# Nanobody design against a YopX domain protein from Bacteroidota

The target is a YopX domain-containing protein from Bacteroidota, possibly a single domain of the full protein. The binder is a nanobody of 115 residues.

Target sequence: MKYFKRHWDENRGDQYEIWGKSVWFFETGNNGEVLRQIEVYENGKILKYDNQNLEDEFGGLSDQNLDLSEFENYSIDKDEFENKWK

Starting nanobody: QVQLVESGGALVQPGGSLRLSCAASGFISRNSIMRWYRQAPGKEREWVAGMMMRTGSASYEDSVKGRFTISRDDARNTVYLQMNSLKPEDTAVYYCNVVFFGQYWGQGTQVTVSS

Folding the sequences together gives this model.
């Protein structure tokens, strides 16, 4: 398992624009398949997705593998991810 | 890893219509934001329209509302910009843009609205 944390420096671009920018957390397999995803917005909103909560009215779990070469500098340990998941 | 290719730009008379296409090769996340920008000669690049891919929600710059429509074909990994009631002031190079943490840009397609 691999774990990442990365800033998304754009607002959403939809009716929830006022949520602001976000920080994203990923749990992936070794080939970049996204298993869990957390989105933390500036206004305090938190979205969580996994295989049992694939999507909602705000978005969903990434359906494409992350490009691990673009994410390699954003690695975090499992404990940081788990603390945010819970 | 993502390459974007715009097409559909042409010379058209005022009041005419065009449909621009933005075809993506490679990975496009459902969490991406797809956008259209344009740049007229001597002006800064300006945002025209955007779509949040995960919801399909679309938004438009005020001067194109009611005339331009952004849409998508997920099966072809393609986003469109339907431009109706074209005006000379719509003359510009139109760029496709994808946001997924970073930004990816196409090379643009020229739209010219002239009698």
């Amino acid at each position: 398992m691999k774990y990442f944390k990365r800033h998304w420096d754009e607002n959403r671009g939809d009716q929830y624009e006022i949520w602001g920018k976000s920080v994203w957390f990923f749990e992936t397999g070794n080939n970049g398949e996204v298993l869990r995803q957390i989105e933390v917005y500036e206004n305090g909103k938190i979205l969580k997705y996994d295989n049992q909560n694939l999507e909602d009215e705000f978005g969903g779990l990434s359906d494409q593998n992350l490009d691990l070469s673009e994410f390699e500098n954003y690695s975090i340990d499992k404990d940081e991810f788990e603390n945010k998941w819970k | 890893q993502v390459q974007l290719v715009e097409s559909g730009g042409a010379l058209v008379q005022p009041g005419g219509s065009l449909r621009l296409s933005c075809a993506a090769s490679g990975f496009i996340s459902r969490n991406s934001i797809m956008r259209w920008y344009r740049q007229a000669p001597g002006k800064e690049r300006e945002w025209v329209a955007g779509m949040m891919m995960r919801t399909g929600s679309a938004s438009y710059e005020d001067s194109v509302k009611g005339r331009f429509t952004i849409s998508r074909d997920d099966a072809r990994n393609t986003v469109y910009l339907q431009m109706n009631s074209l005006k000379p002031e719509d003359t510009a190079v139109y760029y496709c843009n994808v946001v997924f943490f970073g930004q990816y840009w196409g090379q643009g397609t020229q739209v010219t609205v002239s009698s």

All structures and outcomes here are computational predictions, and no binding has been measured. Residues are numbered sequentially along each chain, not by an antibody scheme.

The site combines strands bearing the target's aromatic W8, W24 and F26 with two acidic loop regions, E10–Y16 and L54–L66, and helical residues including E70 and F71. The starting nanobody meets it with all three CDRs. Each variant is compared with the incumbent, the best design so far. Substitutions are always in the nanobody.

Variant 1. R54Y+F100W is superior to the start by the score and becomes the incumbent. In CDR2, R54 forms a salt bridge with target E39 but lies near the like charge of target R12. Tyrosine trades both for packing on target E55, G59 and G60 and hydrogen bonds to E55 and the L61 backbone. Glycines leave backbone exposed, which may suit a flat ring. In CDR3, W100 keeps the phenylalanine's contacts with target W8, L66 and F71. Neither substitution is tested alone.

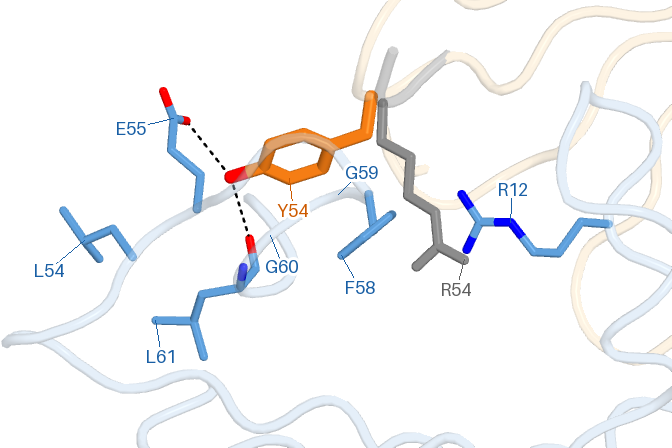
R54Y near target R12, E55 and G59–L61, with the old side chain gray, the new one orange and target residues blue. In every panel, a dashed line is a polar contact in that particular model; a bond that most other predictions lack is treated as absent in the text.

Variant 2. I33S+M52Y is also superior by the score, and both substitutions are carried forward. In CDR1, position 33 exchanges packing on target W8 and R12 for a hydrogen bond to the R12 backbone. In CDR2, Y52 packs on target R12 as well as D14. Binder R35, M51 and S57 gain hydrogen bonds to the same loop, suggesting a closer fit, although R35 loses its salt bridge with target E10.

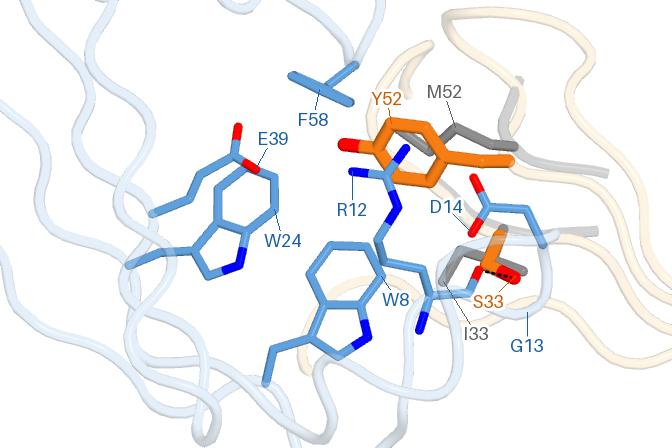
I33S and M52Y with target W8, R12, G13 and D14.

Variant 3. N31D+Y54Q is inferior by the score. In CDR1, aspartate keeps the packing on target W24 but loses the hydrogen bond to the G60 backbone, plausibly because it lacks asparagine's donor group. Q54 bonds to that backbone instead, but gives up the tyrosine's contacts with target E55. Either loss could matter.

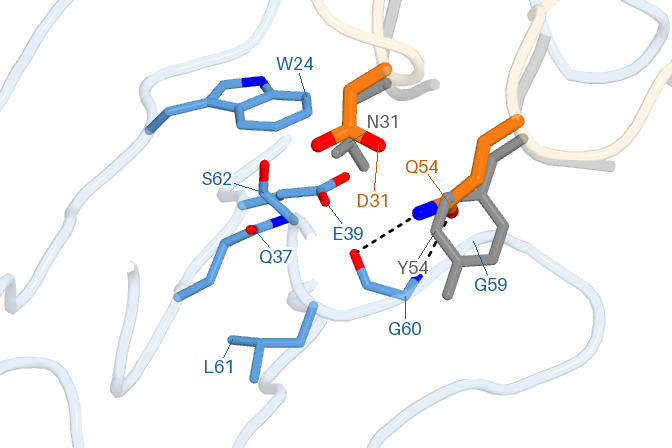
N31D and Y54Q with target W24 and G59–S62.

Variant 4. S29D+S32P, both in CDR1, proves far inferior by the score. The serines only graze the target, S29 at S62 and Q64 and S32 at W8. D29 still brushes Q64, and P32 makes no stable contact. Such small changes do not explain the drop, though proline may distort the loop and aspartate adds charge near an acidic surface.

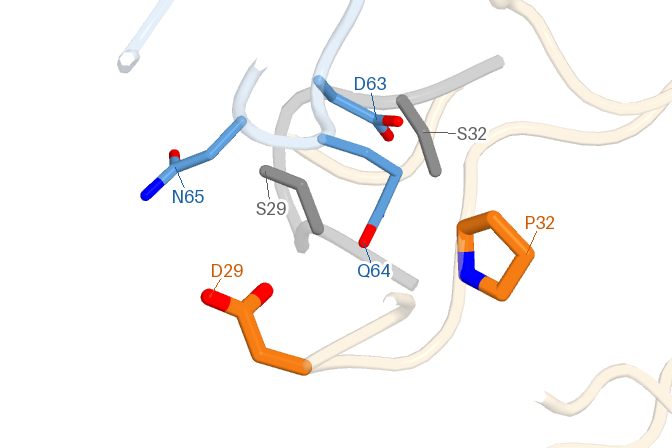
S29D and S32P near target D63–N65, with the old binder laid onto the new pose.

Variant 5. F27Y+S33M, again in CDR1, is inferior by the score. Y27 rests on target Q64 as phenylalanine does. M33 packs on target W8, N11 and R12 but loses serine's backbone hydrogen bond. Binder R35 regains target E10, yet its bond to the N11 backbone goes, as does the bond from binder S57 to target D14. The extra bulk may displace this loop.

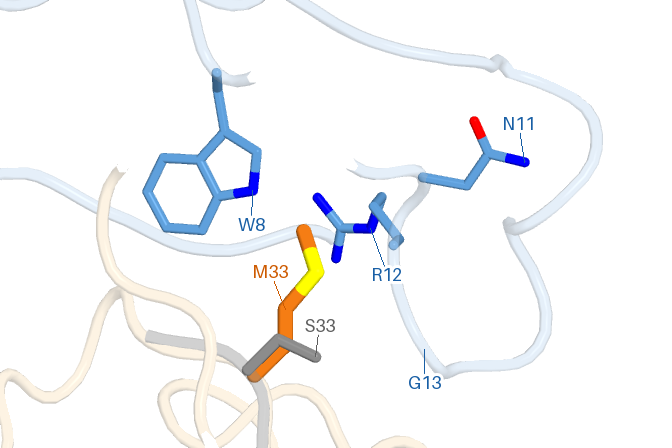
S33M with target W8 and N11–G13.

Variant 6. F27M+S59L is about level with the incumbent by the score and is not kept. M27 in CDR1 largely lets go of target Q64, while L59 in CDR2 extends serine's packing on target D14 to Q15 and E17. Both positions may be tolerant, or the effects may cancel.

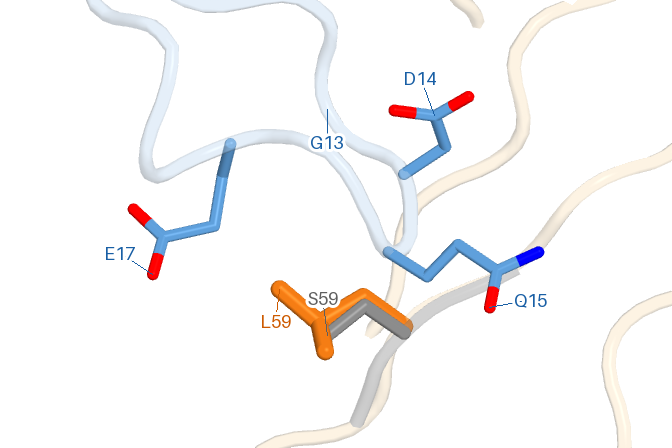
S59L with target D14, Q15 and E17.

Variant 7. With F101D+Q103H in CDR3, the design is far inferior by the score. F101 packs against target R6, H7, W8, W24, F26 and F71, whereas aspartate makes only a backbone hydrogen bond to R6. H103 still touches target E10 but loses glutamine's hydrogen bond to it. Removing a ring from this aromatic pocket is probably the greater cost.

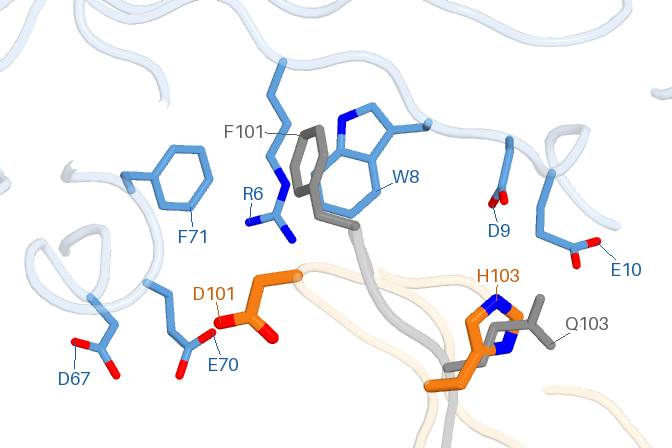
F101D and Q103H with target R6, W8, E10 and F71.

Variant 8. V99S+G102N, also in CDR3, is superior by the score and becomes the incumbent. S99 replaces valine's packing on target W8 and E10 with a hydrogen bond to W8. N102 bonds to target E70, where glycine has no lasting contact. Binder S33 and Y52 now pack on target W8, and binder R35 recovers its salt bridge with target E10. The smaller serine may let these neighbours settle in.

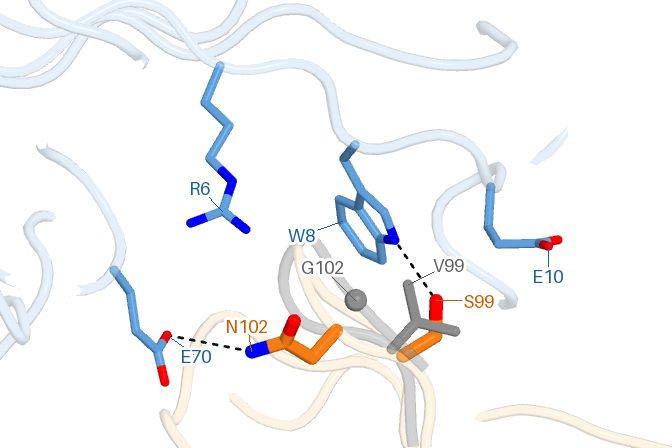
V99S and G102N with target W8, E10 and E70.

Variant 9. R35V+Y52R is inferior by the score. At the end of CDR1, valine loses arginine's salt bridge with target E10 and its bond to the N11 backbone. R52 keeps the tyrosine's packing on target W8, R12 and D14, but brings a positive charge close to R12. Both changes look electrostatically unfavorable.

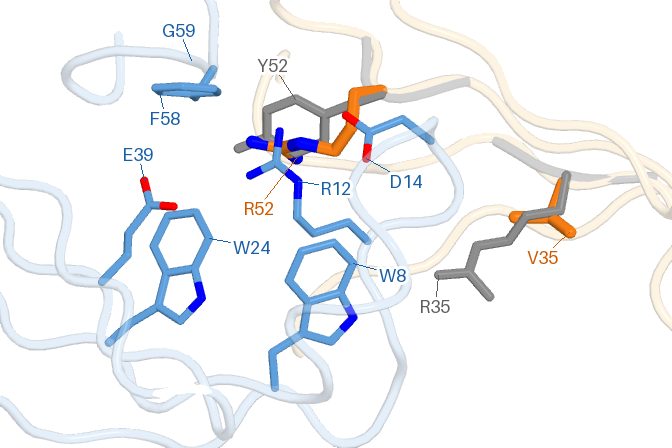
R35V and Y52R with target W8, R12 and D14.

Variant 10. By the score, G50R+Y52F in CDR2 is inferior. Where glycine only skims target G13 and D14, R50 packs on G13 and forms a salt bridge with E17. F52 keeps the tyrosine's packing partners. Binder S57, however, loses its packing and hydrogen bond with target D14. Crowding at position 50 or the missing hydroxyl at 52 could be responsible.

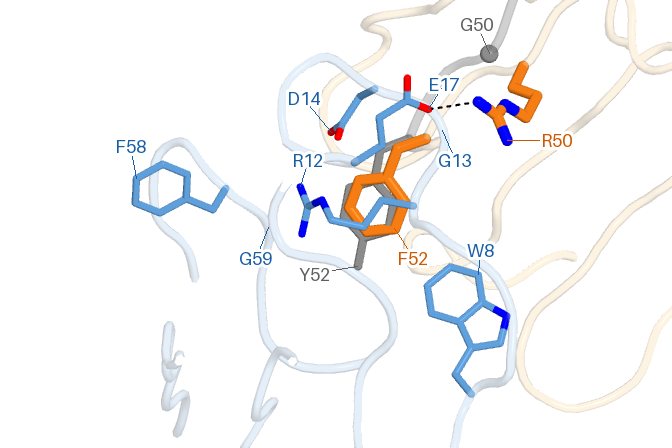
G50R and Y52F with target W8, R12–D14 and E17.

Variant 11. R35Y+N102F is inferior by the score. Y35 hydrogen-bonds to target N11 and G13 but cannot replace the salt bridge with E10. F102 packs on target E70 in place of asparagine's hydrogen bond. Both rings remove a polar partner from a glutamate, which may outweigh the new contacts.

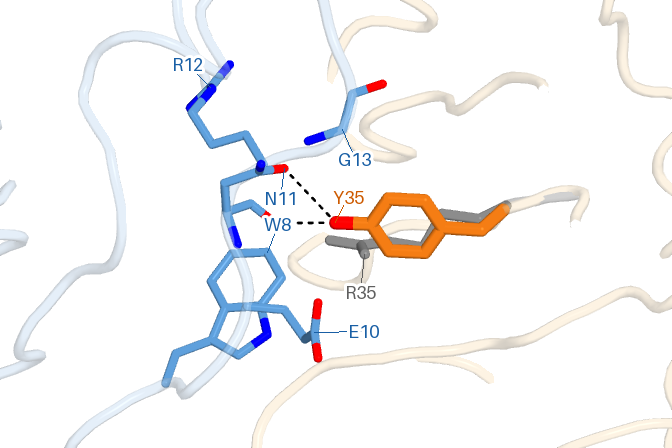
R35Y with target E10–G13.

Variant 12. S33Y+A58T comes out far inferior by the score. Y33 packs on target W8, R12 and G13 but loses the bond to the R12 backbone. In CDR2, T58 is as marginal as alanine beside target D14 and Q15. Binder Y52, Y54 and S57 lose contacts with target W8, E55 and D14, respectively, suggesting that the ring at 33 pushes CDR2 out of place.

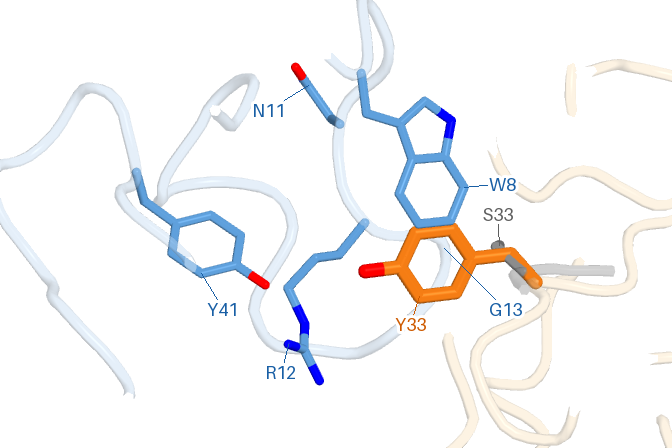
S33Y with target W8 and N11–G13.

Variant 13. S33R+N102Y is inferior by the score. R33 keeps the bond to the target R12 backbone but sits near that residue's positive charge. Y102 packs on target Q64, D67 and E70 and bonds to the D67 backbone, giving up the E70 hydrogen bond. The same CDR2 contacts vanish as with Y33, so size at 33 may matter even when the backbone bond survives.

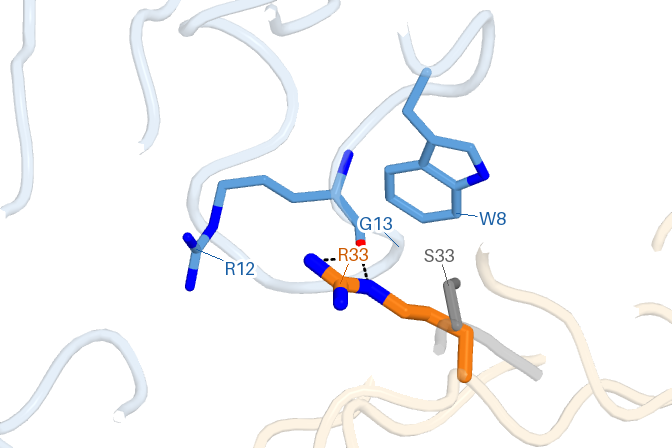
S33R with target W8, R12 and G13.

Variant 14. For Y54S+S99M, the result is inferior by the score. S54 only grazes target F58–G60, losing the tyrosine's packing and its bonds to E55 and L61. M99 packs on target W8 and E10 but loses serine's hydrogen bond to W8. Position 54 seems to need more reach, and position 99 a small polar group.

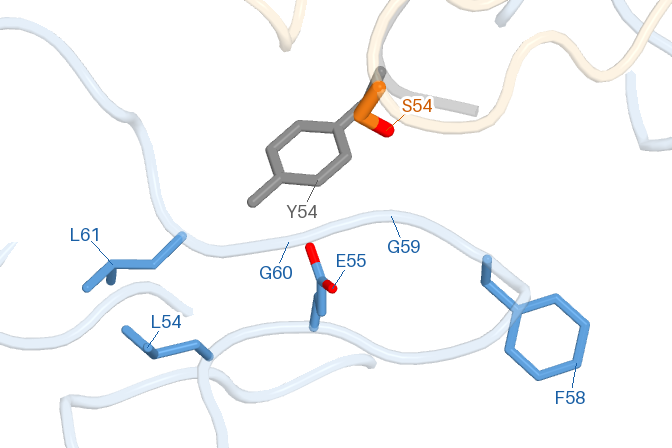
Y54S with target E55 and F58–L61.

Variant 15. F27I+F101S is far inferior by the score. I27 preserves the packing on target Q64. S101 bonds to target R6 and E70 and touches F71, but leaves H7, W8, W24 and F26. Binder S33 and S99 also lose target W8. As with aspartate at 101, polar bonds appear to be a poor exchange for filling the pocket.

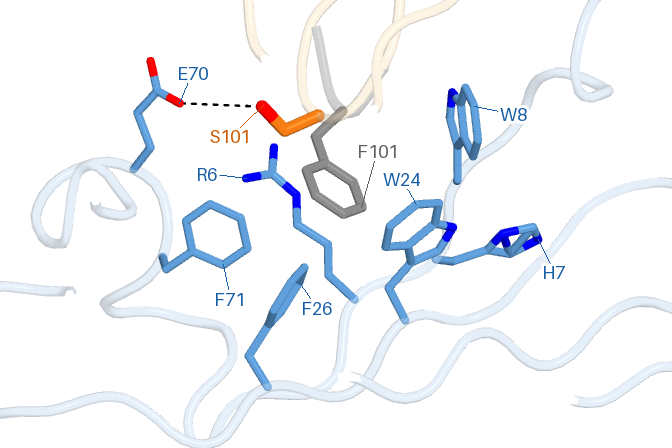
F101S with target R6–W8, W24, F26, E70 and F71.

Variant 16. S57Y+S99I is inferior by the score. In CDR2, Y57 packs along target D14–Y16 but loses serine's hydrogen bonds to D14 and Q15. I99 touches target E10 and loses the bond to W8. At both positions, added bulk apparently fails to make up for a well-placed hydroxyl.

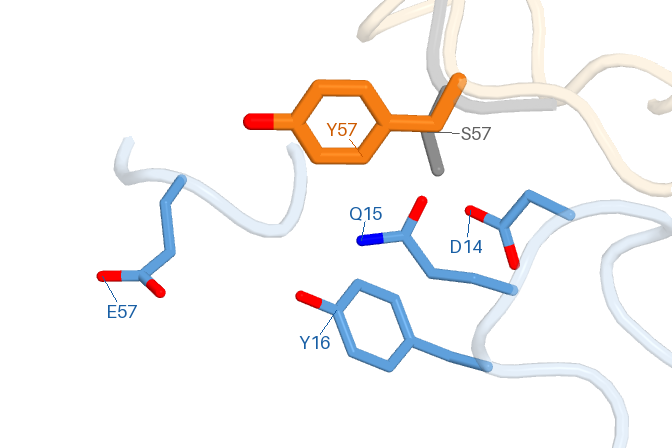
S57Y with target D14, Q15 and Y16.

Variant 17. The score places R35Q+Y54W as inferior to the incumbent. Q35 makes no persistent contact, losing target E10 and N11. W54 behaves much like tyrosine, keeping the bond to target E55 and the glycine packing while its backbone partner shifts from L61 to G59. The contacts point to position 35, although tryptophan is not tested alone.

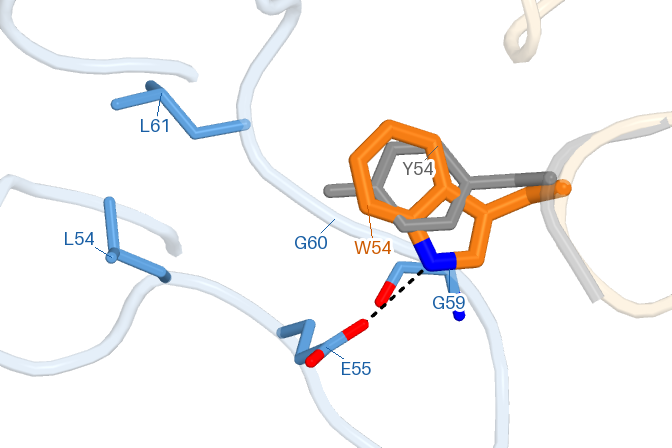
Y54W with target E55 and G59–L61.

Variant 18. R35A+G50Y is far inferior by the score. Alanine loses arginine's bonds to target E10 and N11, and Y50 packs only on target G13. Binder S57 loses its bonds to target D14 and Q15, and binder W100 its backbone bond to target W8. As with R50, a large side chain here may crowd the target loop.

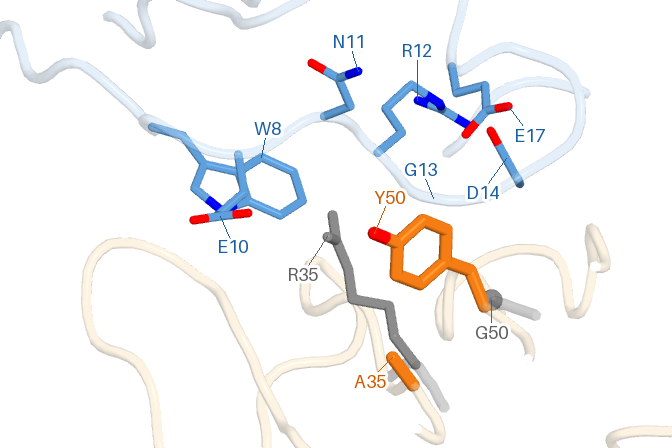
R35A and G50Y with target W8, E10–D14 and E17.

The best design overall is variant 8, which carries I33S+M52Y+R54Y+V99S+F100W+G102N. It is far superior to the start by the score, and its interface is predicted with confidence.

Final nanobody: QVQLVESGGALVQPGGSLRLSCAASGFISRNSSMRWYRQAPGKEREWVAGMYMYTGSASYEDSVKGRFTISRDDARNTVYLQMNSLKPEDTAVYYCNVSWFNQYWGQGTQVTVSS

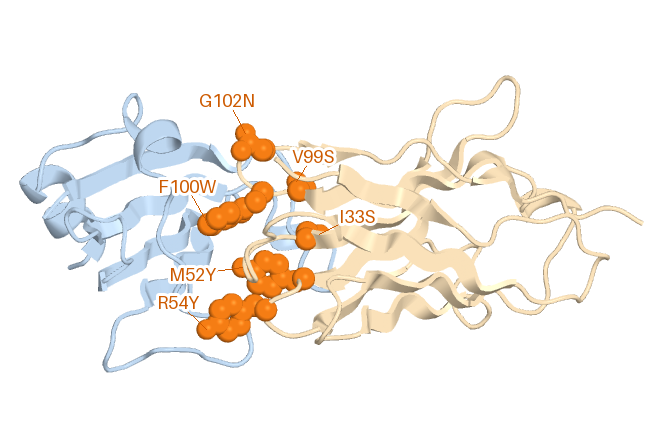
The whole final complex, with the target pale blue, the binder pale orange and side chains that differ from the start as orange spheres.

The predictions favor a binder that covers the target's aromatic patch with rings and meets the surrounding loops with well-placed polar groups. Because substitutions come in pairs, each positional preference is an inference. Binder W100 and F101 cover target W8, W24 and F26, and both variants that put a small polar residue at 101 fall sharply. Beside them, the predictions favor serine at 99, bonded to target W8, and asparagine at 102, bonded to target E70, over bulkier residues.

Along the target's E10–Q15 loop, the favored binder residues are serine at 33 and 57, glycine at 50, tyrosine at 52 and arginine at 35. Every variant replacing R35 is inferior, although variant 2 improves while losing its salt bridge. On the target's E55–S62 loop, the predictions favor an aromatic hydrogen-bond donor at binder position 54, with tyrosine the best supported, and asparagine at 31. They weigh against bulk at 33, 50 and 99, positive charge next to target R12, the pairing of D29 with P32, and extra packing gained at the expense of existing hydrogen bonds.